The binder covers a mostly helical patch on an SCP2 sterol-binding domain-containing protein from flowering plants (Mesangiospermae). Two helical stretches, with a little adjoining loop and strand, present phenylalanine, methionine and leucine side chains alongside polar glutamines. The binder is a nanobody, and both chains are numbered sequentially, with no antibody numbering scheme. Every structure and binding outcome here comes from prediction, not measurement.

Target sequence: MASSDLKSAALMDQMKAHFSTDAGKAITKKIGLVYQINIAPKKIGFNEEIYVVDLKKGEVTKGPYEGGKPDATFSFTDADFIKIATGKMNPQFAFMRGAMKVKGSLSAAQKFTPDIFPKPSKM

Starting nanobody: QVQLVESGGGLVQPGRSLRLSCAASGYTISSLGMAWYRQAPGKQRELVASIYNADRINYADSVKGRFTISRDNGKNTVYLQMNSLKPEDTAVYYCNVIFSNYWGQGTQVTVSS

In silico complex, binder last:
Amino acid sequence: MASSDLKSAALMDQMKAHFSTDAGKAITKKIGLVYQINIAPKKIGFNEEIYVVDLKKGEVTKGPYEGGKPDATFSFTDADFIKIATGKMNPQFAFMRGAMKVKGSLSAAQKFTPDIFPKPSKM
Amino acid sequence: QVQLVESGGGLVQPGRSLRLSCAASGYTISSLGMAWYRQAPGKQRELVASIYNADRINYADSVKGRFTISRDNGKNTVYLQMNSLKPEDTAVYYCNVIFSNYWGQGTQVTVSS
Repeated sequence: MASSDLKSAALMDQMKAHFSTDAGKAITKKIGLVYQINIAPKKIGFNEEIYVVDLKKGEVTKGPYEGGKPDATFSFTDADFIKIATGKMNPQFAFMRGAMKVKGSLSAAQKFTPDIFPKPSKM
Repeated sequence: QVQLVESGGGLVQPGRSLRLSCAASGYTISSLGMAWYRQAPGKQRELVASIYNADRINYADSVKGRFTISRDNGKNTVYLQMNSLKPEDTAVYYCNVIFSNYWGQGTQVTVSS
């Protein structure tokens, strides 16, 4: 597996593990869509690592989606992705400020909810 | 092409009610998450309420229990019922398709004695 200097790589691993839990399986069945997540070290559009969050299969993989076109594509910087995923930045405000870019189906994009991420394990 | 038109704003006394409407044209919003934002003079635009469907509705803490967001898909319209209005609710209110640049022009709400 190719290594990553992105802090978001650990969160992607946690998300992959989450999809094996009962709560995570419920969310993958509820949503059932495929998302591409582009994460840039500093600036969206530059040196991005690509992840696919496949909620049809409950899988997280690195690299572009090989099953055709994802339902929605999100783009973030590494720092902003972590803030959004941990609840420190509201996704609607992130979009308004350009901290999150969205392509594809708006309906699909709107189904990408915090339940996709594992709950914090410590207080 | 896509237009969102807010209406129903006005000047009212504290404690009164207003109902805002956001009518969409050139675009069907029945399956889409919609939001109301507001912006007071000199302040940043803030989220007031959002609705994805009947089971997924969110409110800002400052309006919970006073404001109700709803939709009528037959009229391609989203509403904001604003009860127990306070002077701090004074703002231009905007309708938006969530995660998009589709915004209305806004409707002014002024709460003053």

At the start, the binder's CDR3 sets Phe99 among target Pro91, Gln92, Phe95, Met100, Val102, Ala109 and Gln110. All three CDRs meet target Gln110, while framework residues reach target Gln92, Phe93 and Met96. Each step modifies the working design, the best so far, and is judged against it.

The first step puts threonine in place of binder Ala35, tryptophan in place of Phe99 and leucine in place of Asn101. Predicted binding is greatly reduced. Trp99 keeps the phenylalanine's neighbors and adds a hydrogen bond to the backbone of target Ala109. Thr35 turns a marginal contact with target Gln92 into a hydrogen bond, Leu101 settles against target Phe95, and binder Gln44 bonds to target Arg97. Against these gains, binder Leu32 leaves target Leu106 and binder Arg56 loses its bond to the backbone of target Gln110. The new contacts do not add up to a better interface, and no single substitution can be blamed.

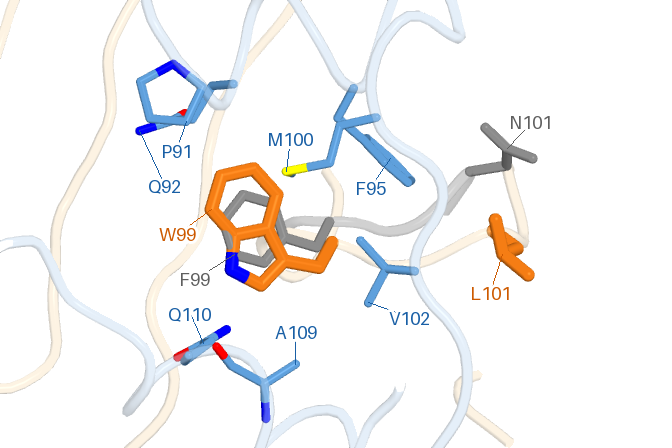
Tryptophan in place of Phe99 and leucine in place of Asn101, with old side chains gray, new ones orange and target residues, including Phe95, Ala109 and Gln110, blue. Only one of the repeated predictions is pictured each time, with dashes for its possible hydrogen bonds; the text goes by what most predictions agree on, which may be fewer bonds.

With proline in place of Gly33 in CDR1, the nanobody is expected to be a much weaker binder. The glycine backbone hydrogen-bonds to target Gln110, whereas the variant cannot be placed reliably on the target. Proline lacks a backbone amide hydrogen and restricts the chain's shape, either of which could disrupt that bond.

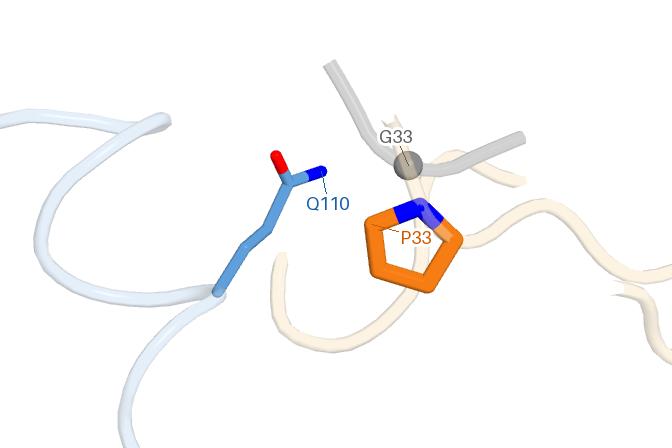
Proline in place of Gly33, with target Gln110.

Arginine in place of Tyr52 in CDR2 is computed to be strongly unfavorable. The tyrosine rests against target Gln110, and with arginine no dependable binding arrangement emerges. A flexible, charged side chain is probably a poor substitute for the flat ring.

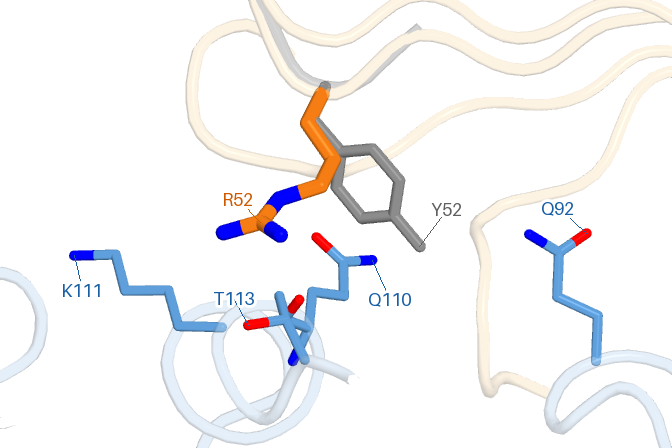
Arginine in place of Tyr52, overlaid on the earlier pose, with target Gln92, Gln110, Lys111 and Thr113.

The next step combines histidine in place of binder Leu32, tyrosine in place of Ser50 and glutamine in place of Arg56. Predicted binding is sharply reduced. Beforehand, Leu32 lies against target Leu106 and Ser107, Ser50 grazes target Gln92, and Arg56 bonds to the target backbone. The variant's position is uncertain, so crowding by the much larger Tyr50 is only one possible cause.

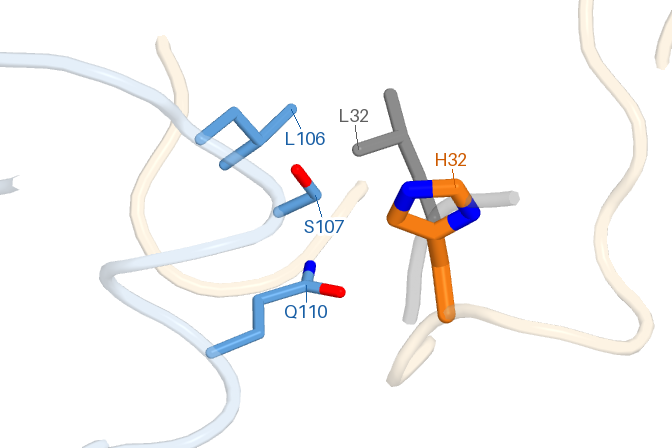
Histidine in place of Leu32, with target Leu106, Ser107 and Gln110.

Threonine in place of Leu32 in CDR1, made alone, is computed to be highly unfavorable. It trades the leucine's packing against target Leu106 and Ser107 for a hydrogen bond to target Gln110, and binder Ser100 also loses contact with Leu106. The polar bond apparently does not repay the lost nonpolar contact.

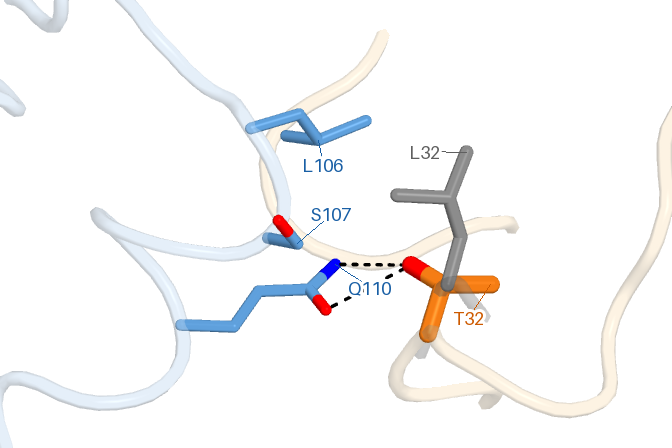
Threonine in place of Leu32, with target Leu106, Ser107 and Gln110.

A nanobody with glutamine in place of Tyr27, glutamate in place of Ala35 and aspartate in place of Ser100 is expected to be a far weaker binder. In the working design, Ser100 sits against target Leu106, Tyr27 just reaches the same leucine, and Ala35 brushes target Gln92. The variant yields no trustworthy complex. Burying new negative charges near a largely nonpolar surface may be costly, though the substitutions are not tested separately.

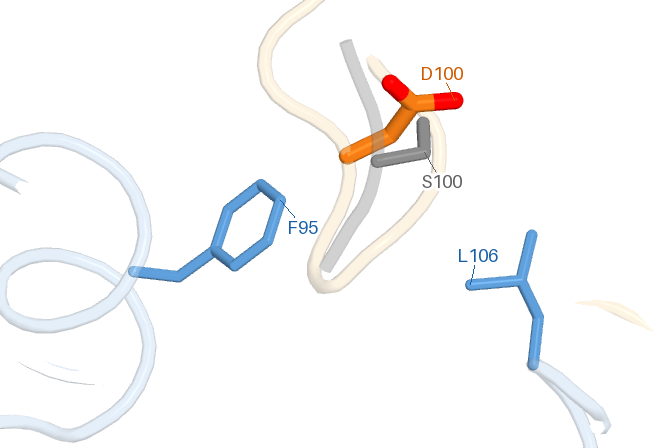
Aspartate in place of Ser100, overlaid on the earlier pose, with target Phe95 and Leu106.

With serine in place of Arg56 in CDR2, predicted binding is reduced. The long arginine reaches the backbone of target Gln110, while the short serine makes no lasting target contact. Binder Asn96 and the backbone of binder Phe99 gain hydrogen bonds to target Gln92, but these seem not to compensate. The starting nanobody remains the working design.

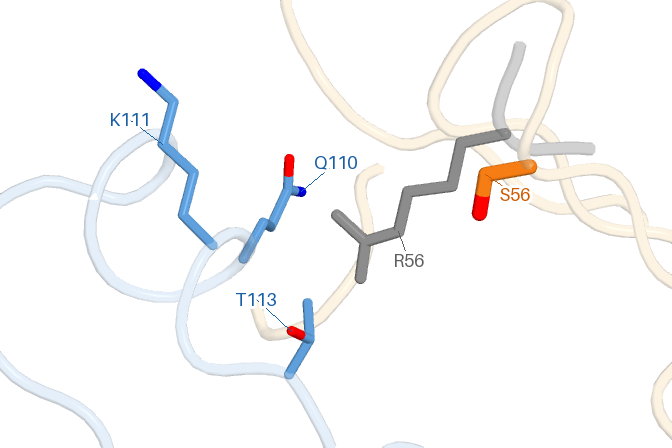
Serine in place of Arg56, with target Gln110, Lys111 and Thr113.

Another step puts valine in place of binder Leu32, glycine in place of Ser50 and valine in place of Ile98. Predicted binding is improved, and all three substitutions enter the working design. Each residue becomes smaller, and the nanobody shifts on the target. Val32 now rests on target Gln110, away from Leu106 and Ser107, and position 50 exchanges a faint contact with target Gln92 for one with Met96. Val98 keeps the packing against target Gln92 and the backbone hydrogen bond to Gln110, but its other packing moves from Gln110 to Phe95 and Met96.

The shift reaches unchanged residues too. Binder Tyr27 closes on target Leu106, binder Ala35 meets target Met96, and binder Tyr37 bonds to that methionine's backbone. Binder Gly33, Tyr52 and Arg56 give up their interactions with target Gln110. Less bulk plausibly lets the nanobody seat better on the hydrophobic side chains, but the credit belongs to the three substitutions together.

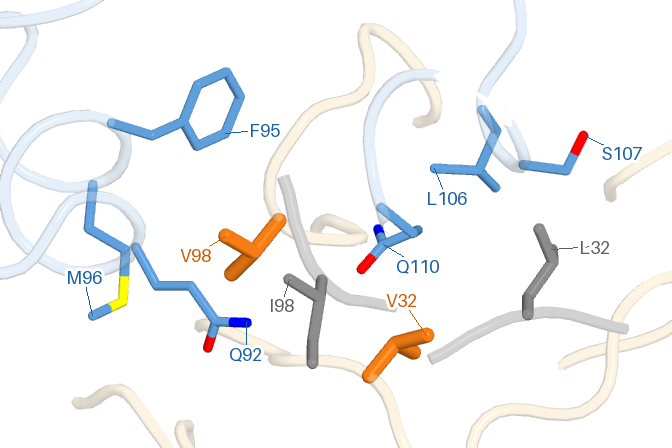
Valines in place of Ile98 and Leu32, with target Gln92, Phe95, Met96, Leu106, Ser107 and Gln110.

Serine in place of binder Val32 is computed to be strongly unfavorable. Serine only skims target Gln110, where valine fits closely. Binder Asn53 also loses a backbone hydrogen bond to target Gln92, and binder Phe99 loses touch with target Val102. Together with the earlier threonine, this suggests that position 32 needs nonpolar packing in either pose.

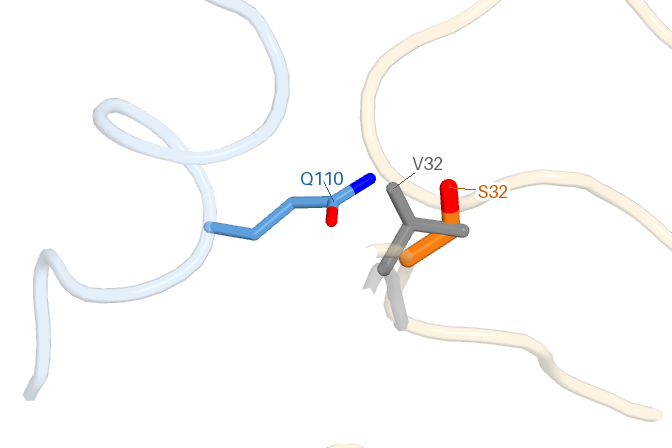
Serine in place of Val32, with target Gln110 and the earlier binder overlaid on the new pose.

With asparagine in place of binder Gly33, alanine in place of Tyr52 and threonine in place of Val97, predicted binding is greatly reduced. In the shifted working design, Tyr52 spreads across target Asn90, Gln92, Phe93 and Met96, Val97 contacts target Leu106, and Gly33 lightly meets target Gln92. The variant has no reliable placement. Removing the broad aromatic contact is a plausible cause, although either of the other substitutions could contribute.

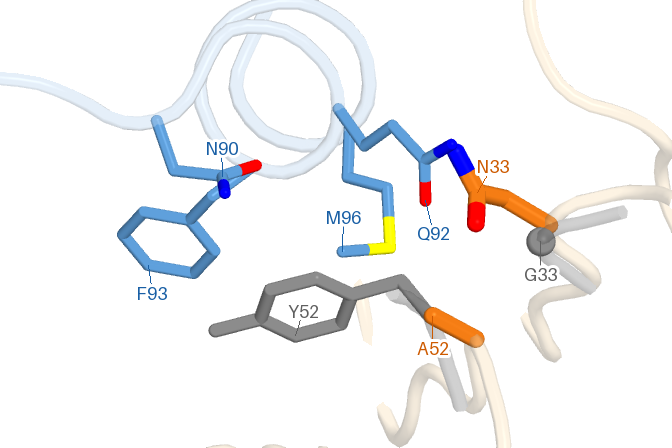
Alanine in place of Tyr52 and asparagine in place of Gly33, overlaid on the earlier pose, with target Asn90, Gln92, Phe93 and Met96.

Leucine in place of Phe99 in CDR3 is expected to give a much weaker binder. The phenylalanine still occupies its original site, lined in part by target Pro91, Phe95, Met100, Val102 and Ala109, and the leucine variant cannot be positioned with confidence. Hydrophobicity alone seems insufficient here, and the ring's size and flat shape probably matter.

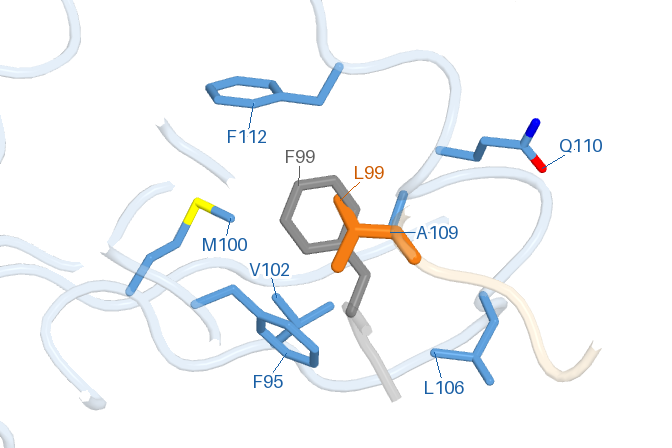
Leucine in place of Phe99, with target residues including Phe95, Met100, Val102 and Ala109.

Tyrosine in place of binder Ala35, leucine in place of Arg56 and arginine in place of Ser100 are together computed to be highly unfavorable. Ala35 lies against target Met96, while Arg56 now only grazes target Asn90, and Ser100 target Phe95 and Leu106. No convincing complex is found for the variant. The larger side chains at 35 and 100 may obstruct the approach, but their effects cannot be separated.

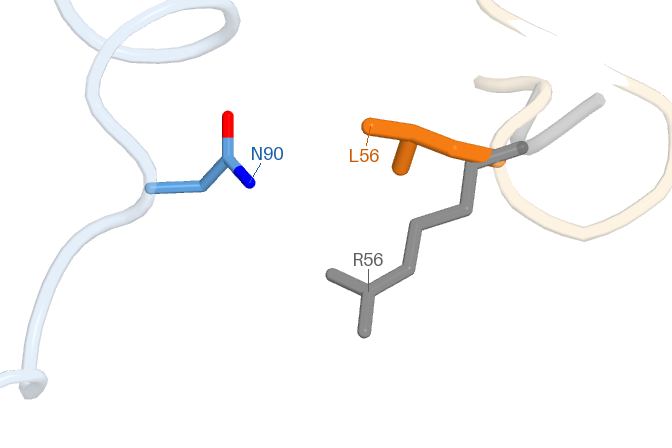
Leucine in place of Arg56, overlaid on the earlier pose, with target Asn90.

With phenylalanine in place of binder Ala35 as the sole substitution, predicted binding is sharply reduced. The alanine's methyl group already reaches target Met96, and with a ring there the binding arrangement becomes uncertain. This points to a lack of room, consistent with the losses in the combinations carrying threonine, glutamate or tyrosine at this position.

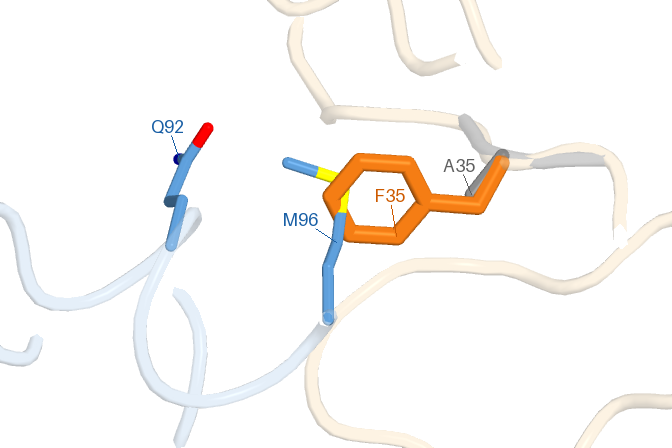
Phenylalanine in place of Ala35, overlaid on the earlier pose, with target Gln92 and Met96.

With phenylalanine in place of Asn58 in CDR2, the nanobody is expected to be a stronger binder. Both side chains lie against target Phe93, so the partner stays the same while the chemistry changes. An aromatic ring likely covers that nonpolar ring better than a polar amide does. Phe58 joins the working design.

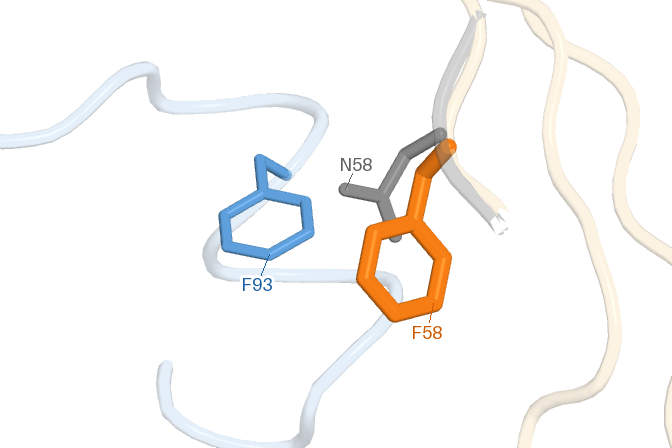
Phenylalanine in place of Asn58, with target Phe93.

The following step puts arginine in place of binder Tyr27, leucine in place of Phe58 and phenylalanine in place of Ser100. Predicted binding is greatly reduced. The substitutions remove the rings resting on target Leu106 and Phe93 and add bulk where serine only brushes target Phe95 and Leu106. Any of these could matter, and the variant's modelled complex is too uncertain to tell which.

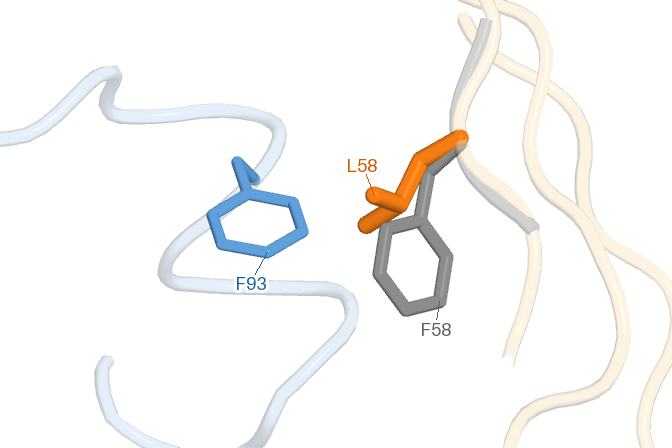
Leucine in place of Phe58, overlaid on the earlier pose, with target Phe93.

Combining leucine in place of binder Val32, serine in place of Phe58 and alanine in place of Val98 is computed to be strongly unfavorable. The variant finds no dependable position. Serine and alanine presumably leave target Phe93, Phe95 and Met96 less well covered, and leucine may not fit where valine meets target Gln110. None of these substitutions is kept.

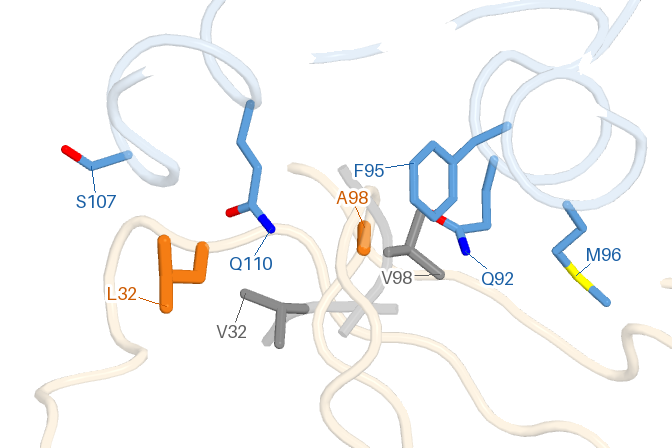
Alanine in place of Val98 and leucine in place of Val32, with target Gln92, Phe95, Met96, Ser107 and Gln110.

The best design overall carries valine in place of Leu32, glycine in place of Ser50, phenylalanine in place of Asn58 and valine in place of Ile98. It is expected to be a far stronger binder than the starting nanobody, and its interface is modelled with confidence.

Final nanobody: QVQLVESGGGLVQPGRSLRLSCAASGYTISSVGMAWYRQAPGKQRELVAGIYNADRIFYADSVKGRFTISRDNGKNTVYLQMNSLKPEDTAVYYCNVVFSNYWGQGTQVTVSS

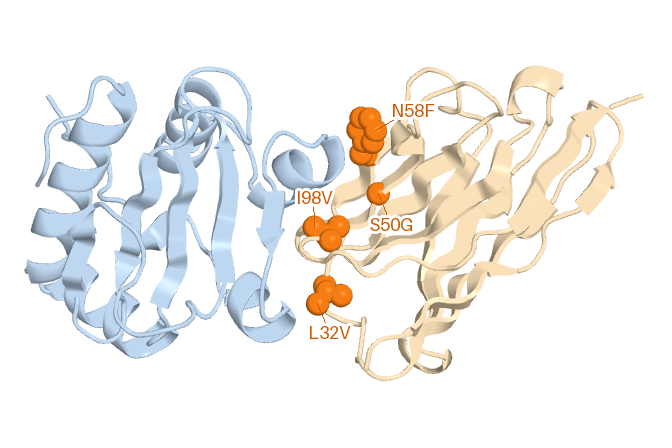
The whole final complex, with the target pale blue, the binder pale orange and side chains that differ from the start as orange spheres.

For this target, the predictions favor aromatic rings supported by compact nonpolar residues. Binder Phe99 occupies the site around target Phe95, Met100 and Val102, while binder Tyr52 and Phe58 cover target Phe93. Binder Tyr27, Val97 and Tyr102 gather around target Leu106. Alanine suits binder position 35, and Val32, Gly50 and Val98 are favored as a set. Hydrogen bonds complete the modelled interface, from binder Tyr37 to the backbone of target Met96, from binder Asn53 to target Asn90 and Gln92, and from the backbone of binder Val98 to target Gln110.

On the binder, the predictions disfavor small polar residues at 32, proline at 33, bulk at 35 and leucine at 99. In the starting pose they also disfavor arginine at 52 and serine at 56. Tryptophan at 99 and charged or bulky residues at 100 appear only in unfavorable combinations, so the case against them is less certain. An added hydrogen bond is not enough to improve predicted binding when it comes at the cost of close nonpolar packing.